Designing a minibinder against PhnI

The target is PhnI, a subunit of the bacterial carbon-phosphorus lyase complex. Its binding site combines a largely hydrophobic set of strands with neighboring loops and helices that offer exposed backbone and several arginines.

Target sequence: MYVPVKGGEVAITRSLEALARARRGDPDVPELTVAQIREQMRGAVDRVMTEGALYDRDLAALALKQAQGDLSEATFLLRAHRATLRRMGHCEPIEFTDICLDRHISATTKELAGGQILGATYDYTHRLLDFSLMGARPCAGSSVVDEELLVERGFDQEPAVLRPHTSSYHDLLVPPDCEPSGNRDHEPVDITRVPIRPPYGPSETLGHLVRGEEGFLTGIAYTRLRTAGASHPYVEELSAGQVEILVELEDLGLTVSIGNIDITICRMVAPALDGKQSHLSPGFGVAFGTNERKAVAMATVDQALKAGLDPELVLSHSDGVEAAGYVSHLKLPHYSDFQSDLELIRRARSTHE

Starting binder, 87 residues: GIYFSLYGTKMMYRYIKELKKIIKRFKKELKDVDKKDPKDKKDRKQKRRERRELRRKIRKLRQLIRRLLDDDDDDDDDDFDELKLDL

A model of the two together, with the target as the first chain:
């Protein structure tokens, strides 16, 4: 096989072999499976699917295995694979009420019985290491929960669904004189295939934010909260659960279900006081699976953009894969020549007055 | 609402499988229509309309399945992947 590689082919081959050995680790330790990552590292899988813009838990878990858990590399791998796939259309729109809830936090239902569904959350943990997860710690009188007991009690039952009461204030979410923005004939813009240019539409903004690095967006959200004063934003609704993905066949009068996905959706609100134009200014966030930190950060930044945050500042810098790639170029010597810089510094020191 | 784009993945497999189930259901309905004994000229005309419509639906579903399987520009054999979701 012909390989058009310069004189470094042997070094590259040895590098790839060293990487494969490093990825495998100690051969006496059982190899980590894609299924173990998929089922037991769901936080990383959900984040890779969200930032990689592809819902496929097996592929995201494979990307994480190949990347040794590096979120930027795994996201790059998933995006590269997504680029080999053909777009076939889009699903029917999903609304907050379509979600079969596992977790629900709402400003509108906190006084109702069953109005909040805590679900699986880290919010109430002590944030201390649990050494029982190591499996080797001596523990007299262990309090490990019996799985048979949980099944007997029916803990695998689906939680009660409480639908939000949202219709009574929806007109306050837009300025009073704003035209309805409900033209549903427009296709979402695929920001991975066409150049993005100002002004940014709602789908372009959401596309950039969902791909945005979670830590960067959290940092931006934090700075906005610190400068917002007494009127800072708050979560109006956070919903996590499963939603059925439907495709409509209009010519046949049929709707086809193509399965369920796990999703987290967040709407953030802040007062926008402007006399007669006063309204609640919403921000929207979404993540695959249960990554609510991403959804909340995304909603906070989206709300801030509507309130005047410079979109160039945020949207041009939010992509973690691009940022990691750019920083990696600092390892290339063409930006600086160490010997040349030493000479310049020695010369500068000797020519003082 | 939120729209998701559909790409070839495991969900594409699910979509094609459901379309095939719908084809089987329409074929069964077509067979049931063929068994009807029309009473008069009006009934014969209605029977022909039902047959024509069911055949049209089956044809469109088969065309859609072929488009999902064969309308890929990249020349690889994994066009049968499930639909993907994208925001």
């Amino acid at each position: 096989m012909y390989v058009p590689v310069k004189g470094g082919e042997v070094a590259i081959t040895r590098s790839l072999e060293a990487l494969a050995r490093a990825r495998r680790g100690d051969p006496d330790v059982p190899e980590l499976t894609v299924a173990q990552i998929r089922e037991q590292m769901r936080g990383a899988v959900d984040r890779v699917m969200t930032e990689g813009a592809l819902y496929d838990r097996d592929l995201a878990a494979l990307a994480l295995k190949q990347a040794q858990g590096d979120l930027s590399e795994a996201t790059f791998l998933l995006r590269a694979h997504r680029a080999t796939l053909r777009r076939m259309g889009h699903c029917e729109p999903i609304e907050f009420t379509d979600i079969c809830l596992d977790r629900h936090i709402s400003a509108t239902t906190k006084e109702l019985a069953g109005g909040q569904i805590l679900g699986a959350t880290y919010d109430y943990t002590h944030r201390l290491l649990d050494f029982s997860l190591m499996g080797a710690r001596p523990c007299a009188g262990s309090s490990v929960v019996d799985e048979e007991l949980l099944v007997e009690r029916g803990f695998d039952q689906e939680p009660a669904v409480l639908r939000p009461h949202t219709s009574s204030y929806h007109d306050l979410l837009v300025p009073p004189d704003c035209e309805p923005s409900g033209n549903r004939d427009h296709e979402p813009v695929d920001i991975t295939r066409v150049p993005i240019r100002p002004p940014y539409g709602p789908s372009e903004t959401l596309g950039h934010l969902v791909r945005g690095e979670e830590g960067f967006l959290t940092g931006i959200a934090y700075t906005r909260l610190r400068t917002a004063g007494a009127s800072h934003p708050y979560v109006e609704e956070l919903s996590a659960g499963q939603v059925e993905i439907l495709v409509e066949l209009e010519d046949l009068g049929l709707t086809v279900s193509i399965g369920n996905i796990d999703i987290t959706i967040c709407r953030m609100v802040a007062p926008a006081l402007d006399g007669k134009q006063s309204h609640l200014s919403p921000g929207f966030g979404v993540a695959f699976g249960t990554n609510e930190r991403k959804a909340v950060a995304m909603a906070t930044v989206d709300q801030a953009l509507k309130a005047g945050l410079d979109p160039e500042l945020v949207l041009s810098h939010s992509d973690g894969v691009e940022a990691a790639g750019y920083v990696s170029h600092l390892k290339l010597p063409h930006y600086s020549d160490f010997q040349s810089d030493l000479e310049l510094i020695r010369r500068a020191r000797s020519t003082h007055e | 609402g939120i729209y998701f784009s559909l790409y070839g993945t495991k969900m594409m497999y699910r979509y094609i499988k459901e379309l095939k189930k719908i084809i089987k259901r329409f074929k069964k309905e077509l067979k049931d229509v063929d068994k009807k004994d029309p009473k008069d000229k009006k009934d014969r005309k209605q029977k022909r309309r039902e047959r024509r419509e069911l055949r049209r639906k089956i044809r469109k579903l088969r065309q859609l399945i072929r488009r999902l399987l064969d309308d890929d520009d990249d020349d690889d054999d994994d066009d049968f992947d499930e639909l993907k979701l994208d925001l």

All structures and binding outcomes here come from computation, and none is measured.

The binder meets the target mainly through its N-terminal loop and first two helices. Each trial mutates the parent sequence, meaning the best binder so far, and is compared with it.

Problem 1. Binder Ser5, in the N-terminal loop, hydrogen-bonds to target Arg87. What does Ser5 to Asp do?

Solution. Predicted binding is stronger, and Asp5 joins the parent sequence. Its carboxylate forms a salt bridge with target Arg87, which may outweigh repulsion from nearby target Asp190.

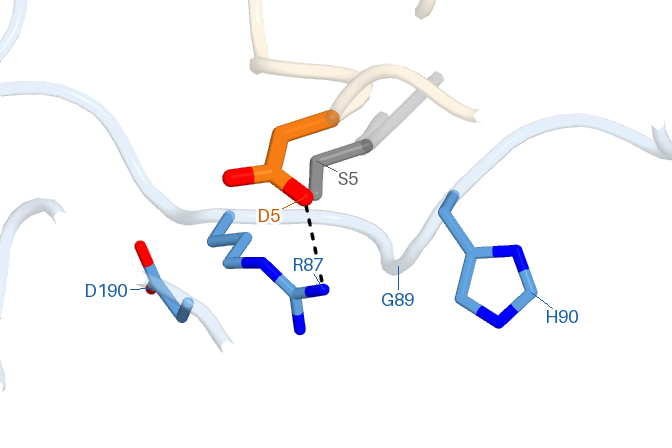
Ser5 to Asp, with the old side chain gray, the new one orange, and target Arg87, Gly89, His90 and Asp190 blue. Dashes in these pictures mark polar contacts in a single prediction; a bond that most other predictions lack is treated as absent in the text.

Problem 2. Binder Leu6 pairs its backbone with target Met88 and Gly89 and touches target His90, Cys91 and Ile258. In the binder's first helix, Arg14 rests on target Ile258 and Leu19 grazes target Leu249 and Val256. How do Leu6 to Ala, Arg14 to Lys and Leu19 to Phe fare together?

Solution. Predicted binding is far weaker, and all three are discarded. The variant cannot be placed reliably on the target. Lost leucine packing at binder position 6 could contribute, but no mutation is isolated.

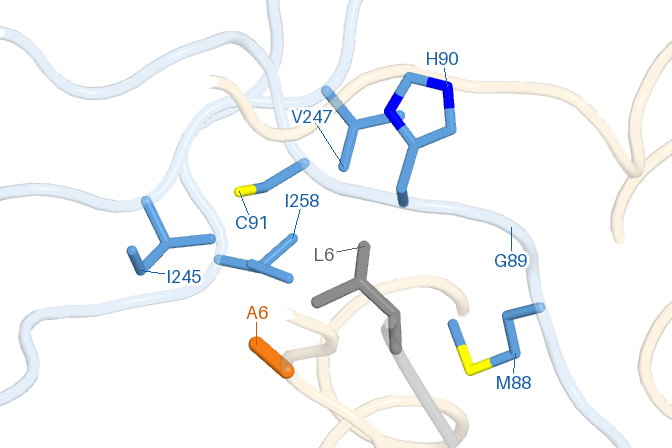
Leu6 to Ala, overlaid on the parent's pose near target Met88, Gly89, His90 and Ile258.

Problem 3. Binder Lys57, in the second helix, lies against target Leu252. What follows from Lys57 to Glu?

Solution. The variant underperforms in silico, so lysine stays. Glutamate still touches target Leu252, but its negative charge may be unwelcome near target Asp251.

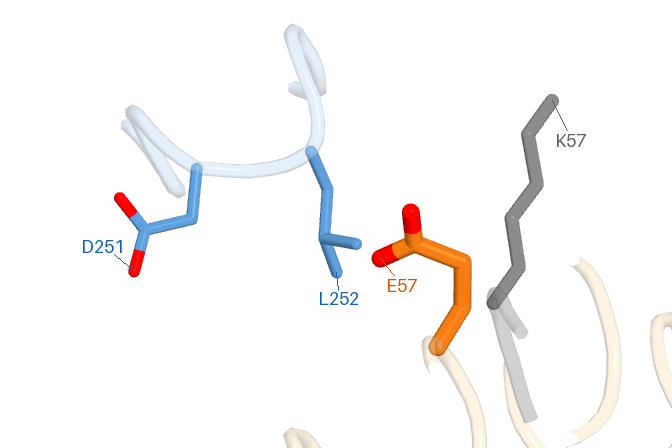
Lys57 to Glu beside target Asp251 and Leu252.

Problem 4. Binder Thr9 begins the first helix and contacts target Leu54 and Asp56. What is the effect of Thr9 to Pro?

Solution. The mutation is predicted to strengthen binding and is kept. Proline only brushes target Asp56, but binder Lys10 gains a salt bridge to that residue. Proline often suits the start of a helix and may help position its neighbor.

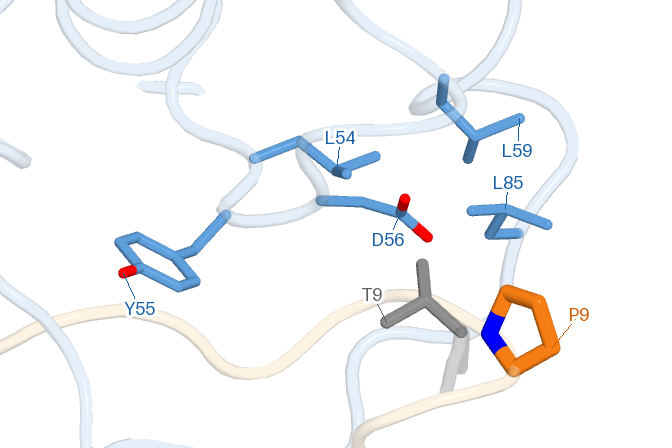
Thr9 to Pro near target Leu54, Tyr55 and Asp56.

Problem 5. Binder loop residue Tyr7 nestles among target Leu54, Arg82, Leu85, Arg86 and Arg87. How does Tyr7 to Trp compare?

Solution. Predicted binding is reduced, and tyrosine remains. Tryptophan contacts target Met88 instead, the binder shifts, and binder Phe4 loses its backbone bond to target Cys91 and its packing against target Cys91 and Ile94. The larger ring probably does not fit the tyrosine's niche.

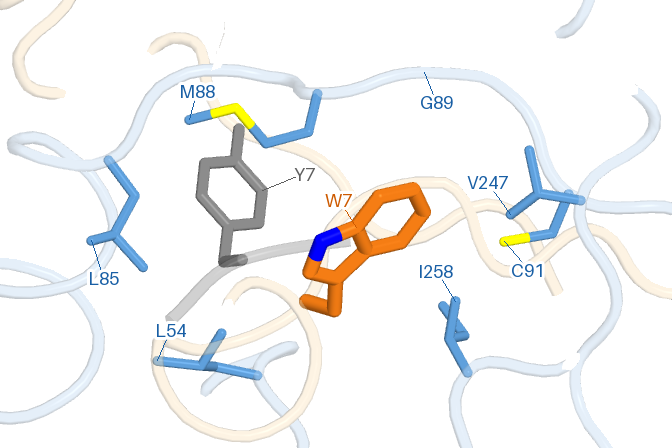
Tyr7 to Trp with target Leu54, Leu85, Met88 and Cys91.

Problem 6. Binder Tyr3 touches target His90, Glu92, Pro93 and Pro188 and hydrogen-bonds to the backbone of target Asp185. Binder Leu61, in the second helix, meets target Leu252. What happens with Tyr3 to Val plus Leu61 to Phe?

Solution. The pair is expected to hurt binding and is dropped. Valine retains only target His90 and Pro93, while phenylalanine adds target Leu249, and binder Phe26 loses target Leu254. Either a branched residue in the loop or extra bulk on the helix could be responsible.

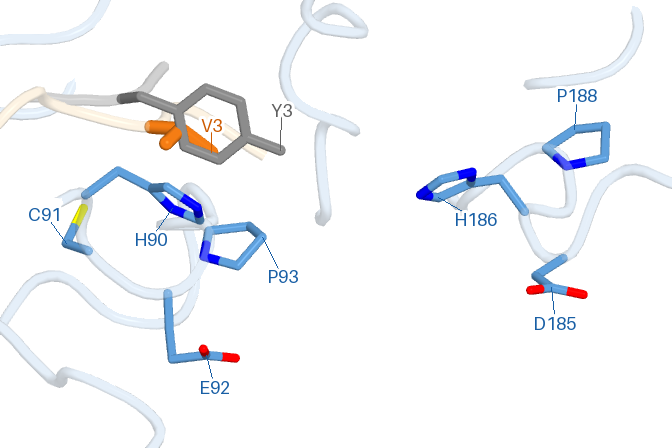
Tyr3 to Val near target His90, Pro93, Asp185 and Pro188.

Problem 7. Binder Asp5 forms a salt bridge with target Arg87 and sits close to target Asp190. What does Asp5 to His do?

Solution. Predicted binding is about the same, so aspartate stays. Histidine hydrogen-bonds to target Arg87 and touches target His90. These contacts, with relief of the charge repulsion, may make up for the salt bridge.

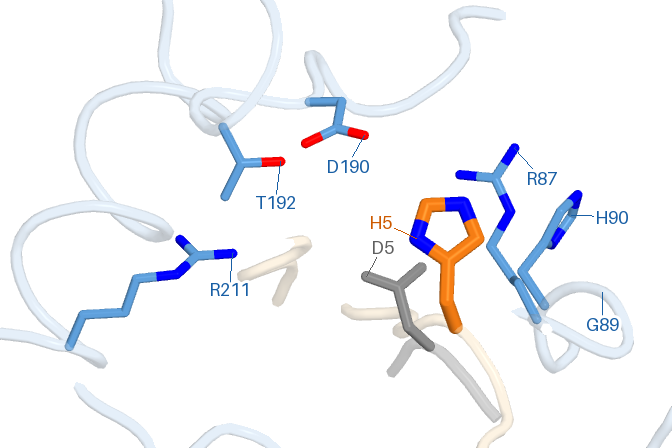
Asp5 to His with target Arg87, His90 and Asp190.

Problem 8. In the binder's loop, Ile2 pairs its backbone with target Ile94 and touches target Val286, while Gly8 lies just within reach of target Leu85 and Met88. How do Ile2 to Val and Gly8 to Trp fare?

Solution. They underperform badly in silico, and neither is kept. Valine preserves the backbone bond but now touches target Phe284, and tryptophan only skims target Leu85 and Arg86. Binder Lys10 loses its salt bridge to target Asp56. Glycine's flexibility may matter just before the helix, although the two effects cannot be separated.

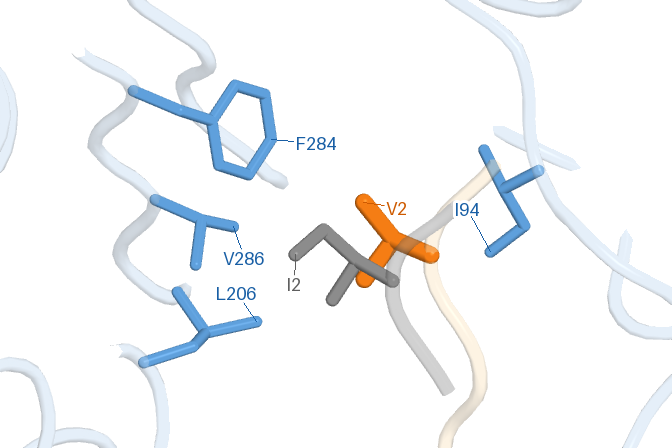
Ile2 to Val near target Ile94, Phe284 and Val286.

Problem 9. Binder Arg56, in the second helix, has marginal contact with target Asp251 and Leu252. What comes of Arg56 to Asn?

Solution. Predicted binding is essentially unchanged, and the parent sequence stands. Asparagine makes no lasting target contact, suggesting that this position contributes little.

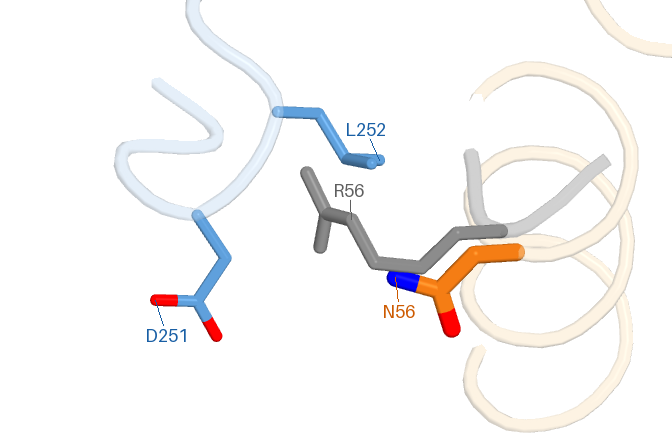
Arg56 to Asn with target Asp251 and Leu252.

Problem 10. Binder Ile2 bonds through its backbone to target Ile94 and leans on target Val286. What does Ile2 to Gly do?

Solution. It is predicted to weaken binding and is set aside. Glycine holds no stable target contact, losing even the backbone bond. A hydrophobic side chain probably steadies this end of the loop for pairing.

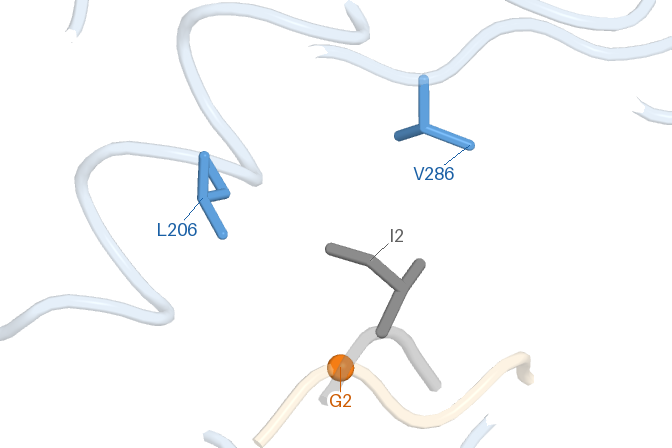
Ile2 to Gly near target Leu206 and Val286.

Problem 11. Binder Lys10, in the first helix, forms salt bridges with target Asp56 and Asp58. Binder Asp43, in the second, has no persistent target contact. What results from Lys10 to Glu with Asp43 to Thr?

Solution. Predicted binding is improved, and both mutations carry forward. Despite the like charges, binder Glu10 makes a backbone hydrogen bond to target Asp56, and it also bonds to the backbone of target Arg57. Binder Thr43 stays off the interface, so glutamate is the likelier cause, though the trial does not isolate it.

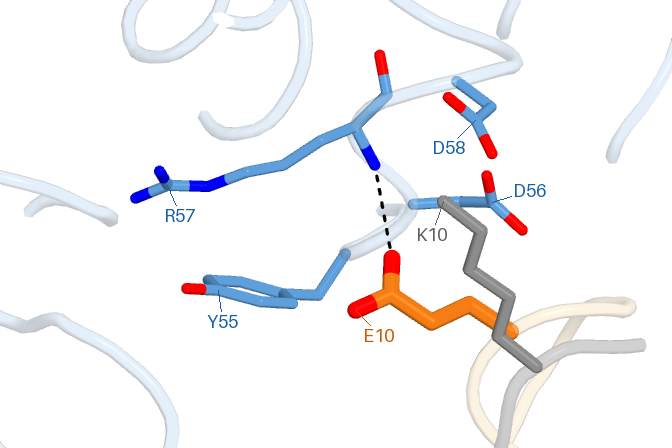
Lys10 to Glu beside target Tyr55, Asp56, Arg57 and Asp58.

Problem 12. Binder Leu6 pairs with the backbone of target Met88 and Gly89 and touches target Ile258. Binder Pro9 contacts target Leu59, and binder Arg14 hydrogen-bonds to the backbone of target Ile258 and Asn260. How do Leu6 to Tyr, Pro9 to Leu and Arg14 to Val fare?

Solution. Predicted binding is greatly reduced, and the parent sequence is retained. No trustworthy bound arrangement emerges, so contacts cannot explain the result. Crowding by tyrosine, a looser helix start and loss of the arginine's hydrogen bonds are all possible.

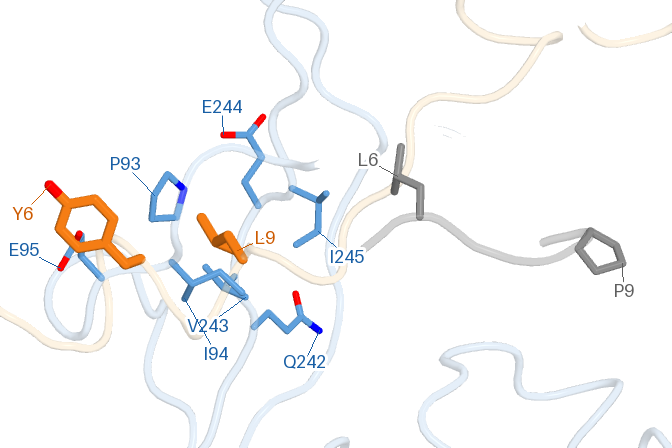
Leu6 to Tyr and Pro9 to Leu, overlaid on the parent's pose, with target Pro93, Ile94 and Ile245.

Problem 13. The ring of binder Tyr3 now rests against target Pro93 and Pro188. What is the effect of Tyr3 to Ser?

Solution. The variant performs about as well in silico, and tyrosine stays. Serine hydrogen-bonds to target His90 and pairs its backbone with target Val189 and Ile191, which may compensate for the missing ring.

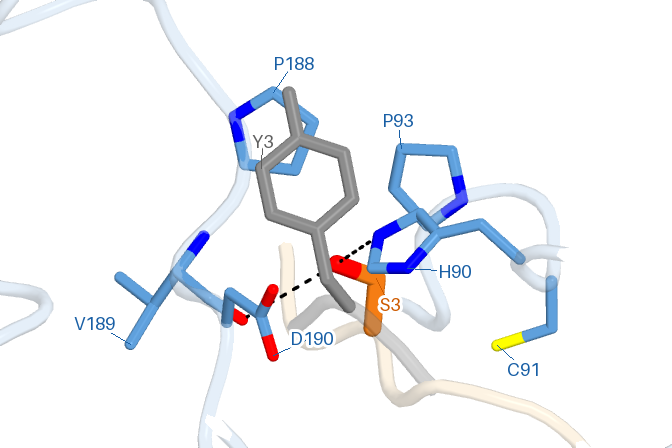
Tyr3 to Ser near target His90, Pro93, Pro188 and Val189.

Problem 14. Binder Leu6 sits against target Met88 and Ile258, its backbone bonded to target Met88 and Gly89. How does Leu6 to Ile compare?

Solution. Predicted binding holds roughly level, so leucine remains. Isoleucine keeps those contacts and adds packing against target Gly89, His90 and Cys91. A similarly sized aliphatic side chain seems to serve equally well.

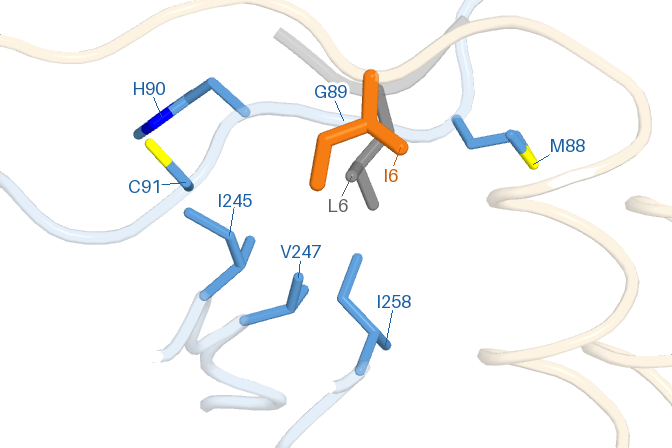
Leu6 to Ile among target Met88, Gly89, His90, Cys91 and Ile258.

Problem 15. In the binder's first helix, Glu18 scarcely reaches target Val256 and Ser257, and Ile22 touches target Val256. Binder Asp72, in the second helix, has no regular target partner. What happens with Glu18 to Gly, Ile22 to Val and Asp72 to Tyr?

Solution. The variant outperforms the parent sequence in silico and replaces it. Glycine and valine keep their predecessors' contacts, while tyrosine lies against target Leu85 and Met88 and hydrogen-bonds to the backbone of target Arg86. This added aromatic contact plausibly explains the gain, but it is not tested alone.

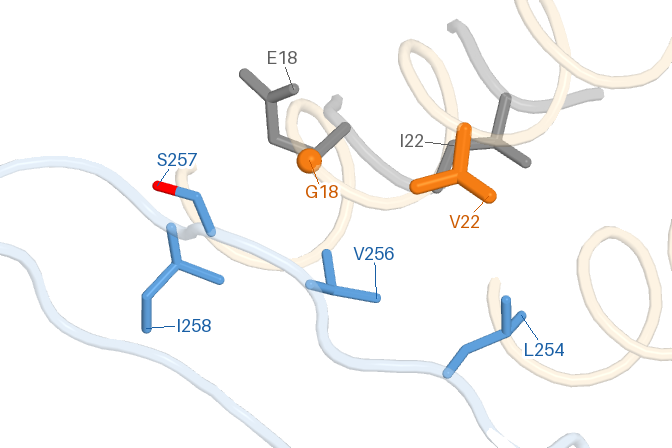
Ile22 to Val and Glu18 to Gly near target Leu254, Val256 and Ser257.

Problem 16. Binder Tyr3 now contacts target His90, Cys91 and Pro188 through Asp190, and pairs its backbone with target Val189 and Ile191. Binder helix residues Lys35 and Arg44 lack stable target contacts. What do Tyr3 to Ser, Lys35 to Asn and Arg44 to Lys do?

Solution. Predicted binding is about unchanged, and none is adopted. Serine loses the ring's packing but keeps the backbone bonds, and the other two remain off the interface. Again, the ring appears dispensable.

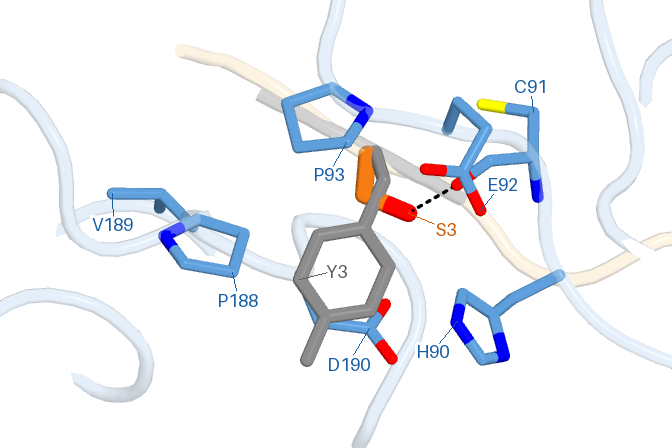
Tyr3 to Ser with target His90, Cys91, Pro188, Val189 and Asp190.

The best design comes from trial 15 and carries Ser5 to Asp, Thr9 to Pro, Lys10 to Glu, Glu18 to Gly, Ile22 to Val, Asp43 to Thr and Asp72 to Tyr. Its predicted binding is far stronger than the starting binder's, and its interface is modelled with confidence.

Final binder: GIYFDLYGPEMMYRYIKGLKKVIKRFKKELKDVDKKDPKDKKTRKQKRRERRELRRKIRKLRQLIRRLLDDYDDDDDDDFDELKLDL

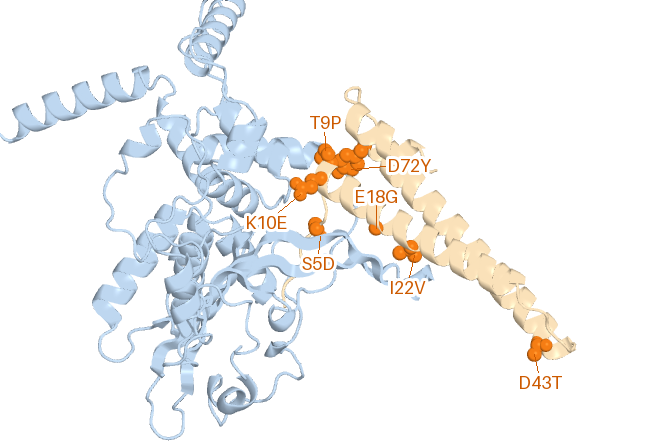
The final complex, with the target pale blue, the binder pale orange and side chains that differ from the start as orange spheres.

The predictions favor a binder whose N-terminal loop pairs its backbone with target Met88, Gly89, Cys91, Ile94, Val189 and Ile191. In that binder loop, they favor a hydrophobic side chain at position 2, leucine or isoleucine at 6 and tyrosine at 7. Binder Phe4, never mutated, sits among hydrophobic target residues. Binder position 3 accepts tyrosine or serine, and position 5 suits aspartate or histidine facing target Arg87.

On the binder's helices, the predictions favor Pro9 and, less certainly, Glu10 and Tyr72, which both bond to target backbone, as does Arg14. Binder Tyr15, Leu19, Val22, Phe26, Leu61 and Leu64 cover the target's hydrophobic strands. The predictions disfavor glycine at binder position 2, tryptophan at 7 and glutamate at 57. Sets of mutations that resize binder Leu6 while replacing Arg14, or that enlarge Gly8 or Leu61, are also expected to hurt, though which mutation is responsible remains unresolved.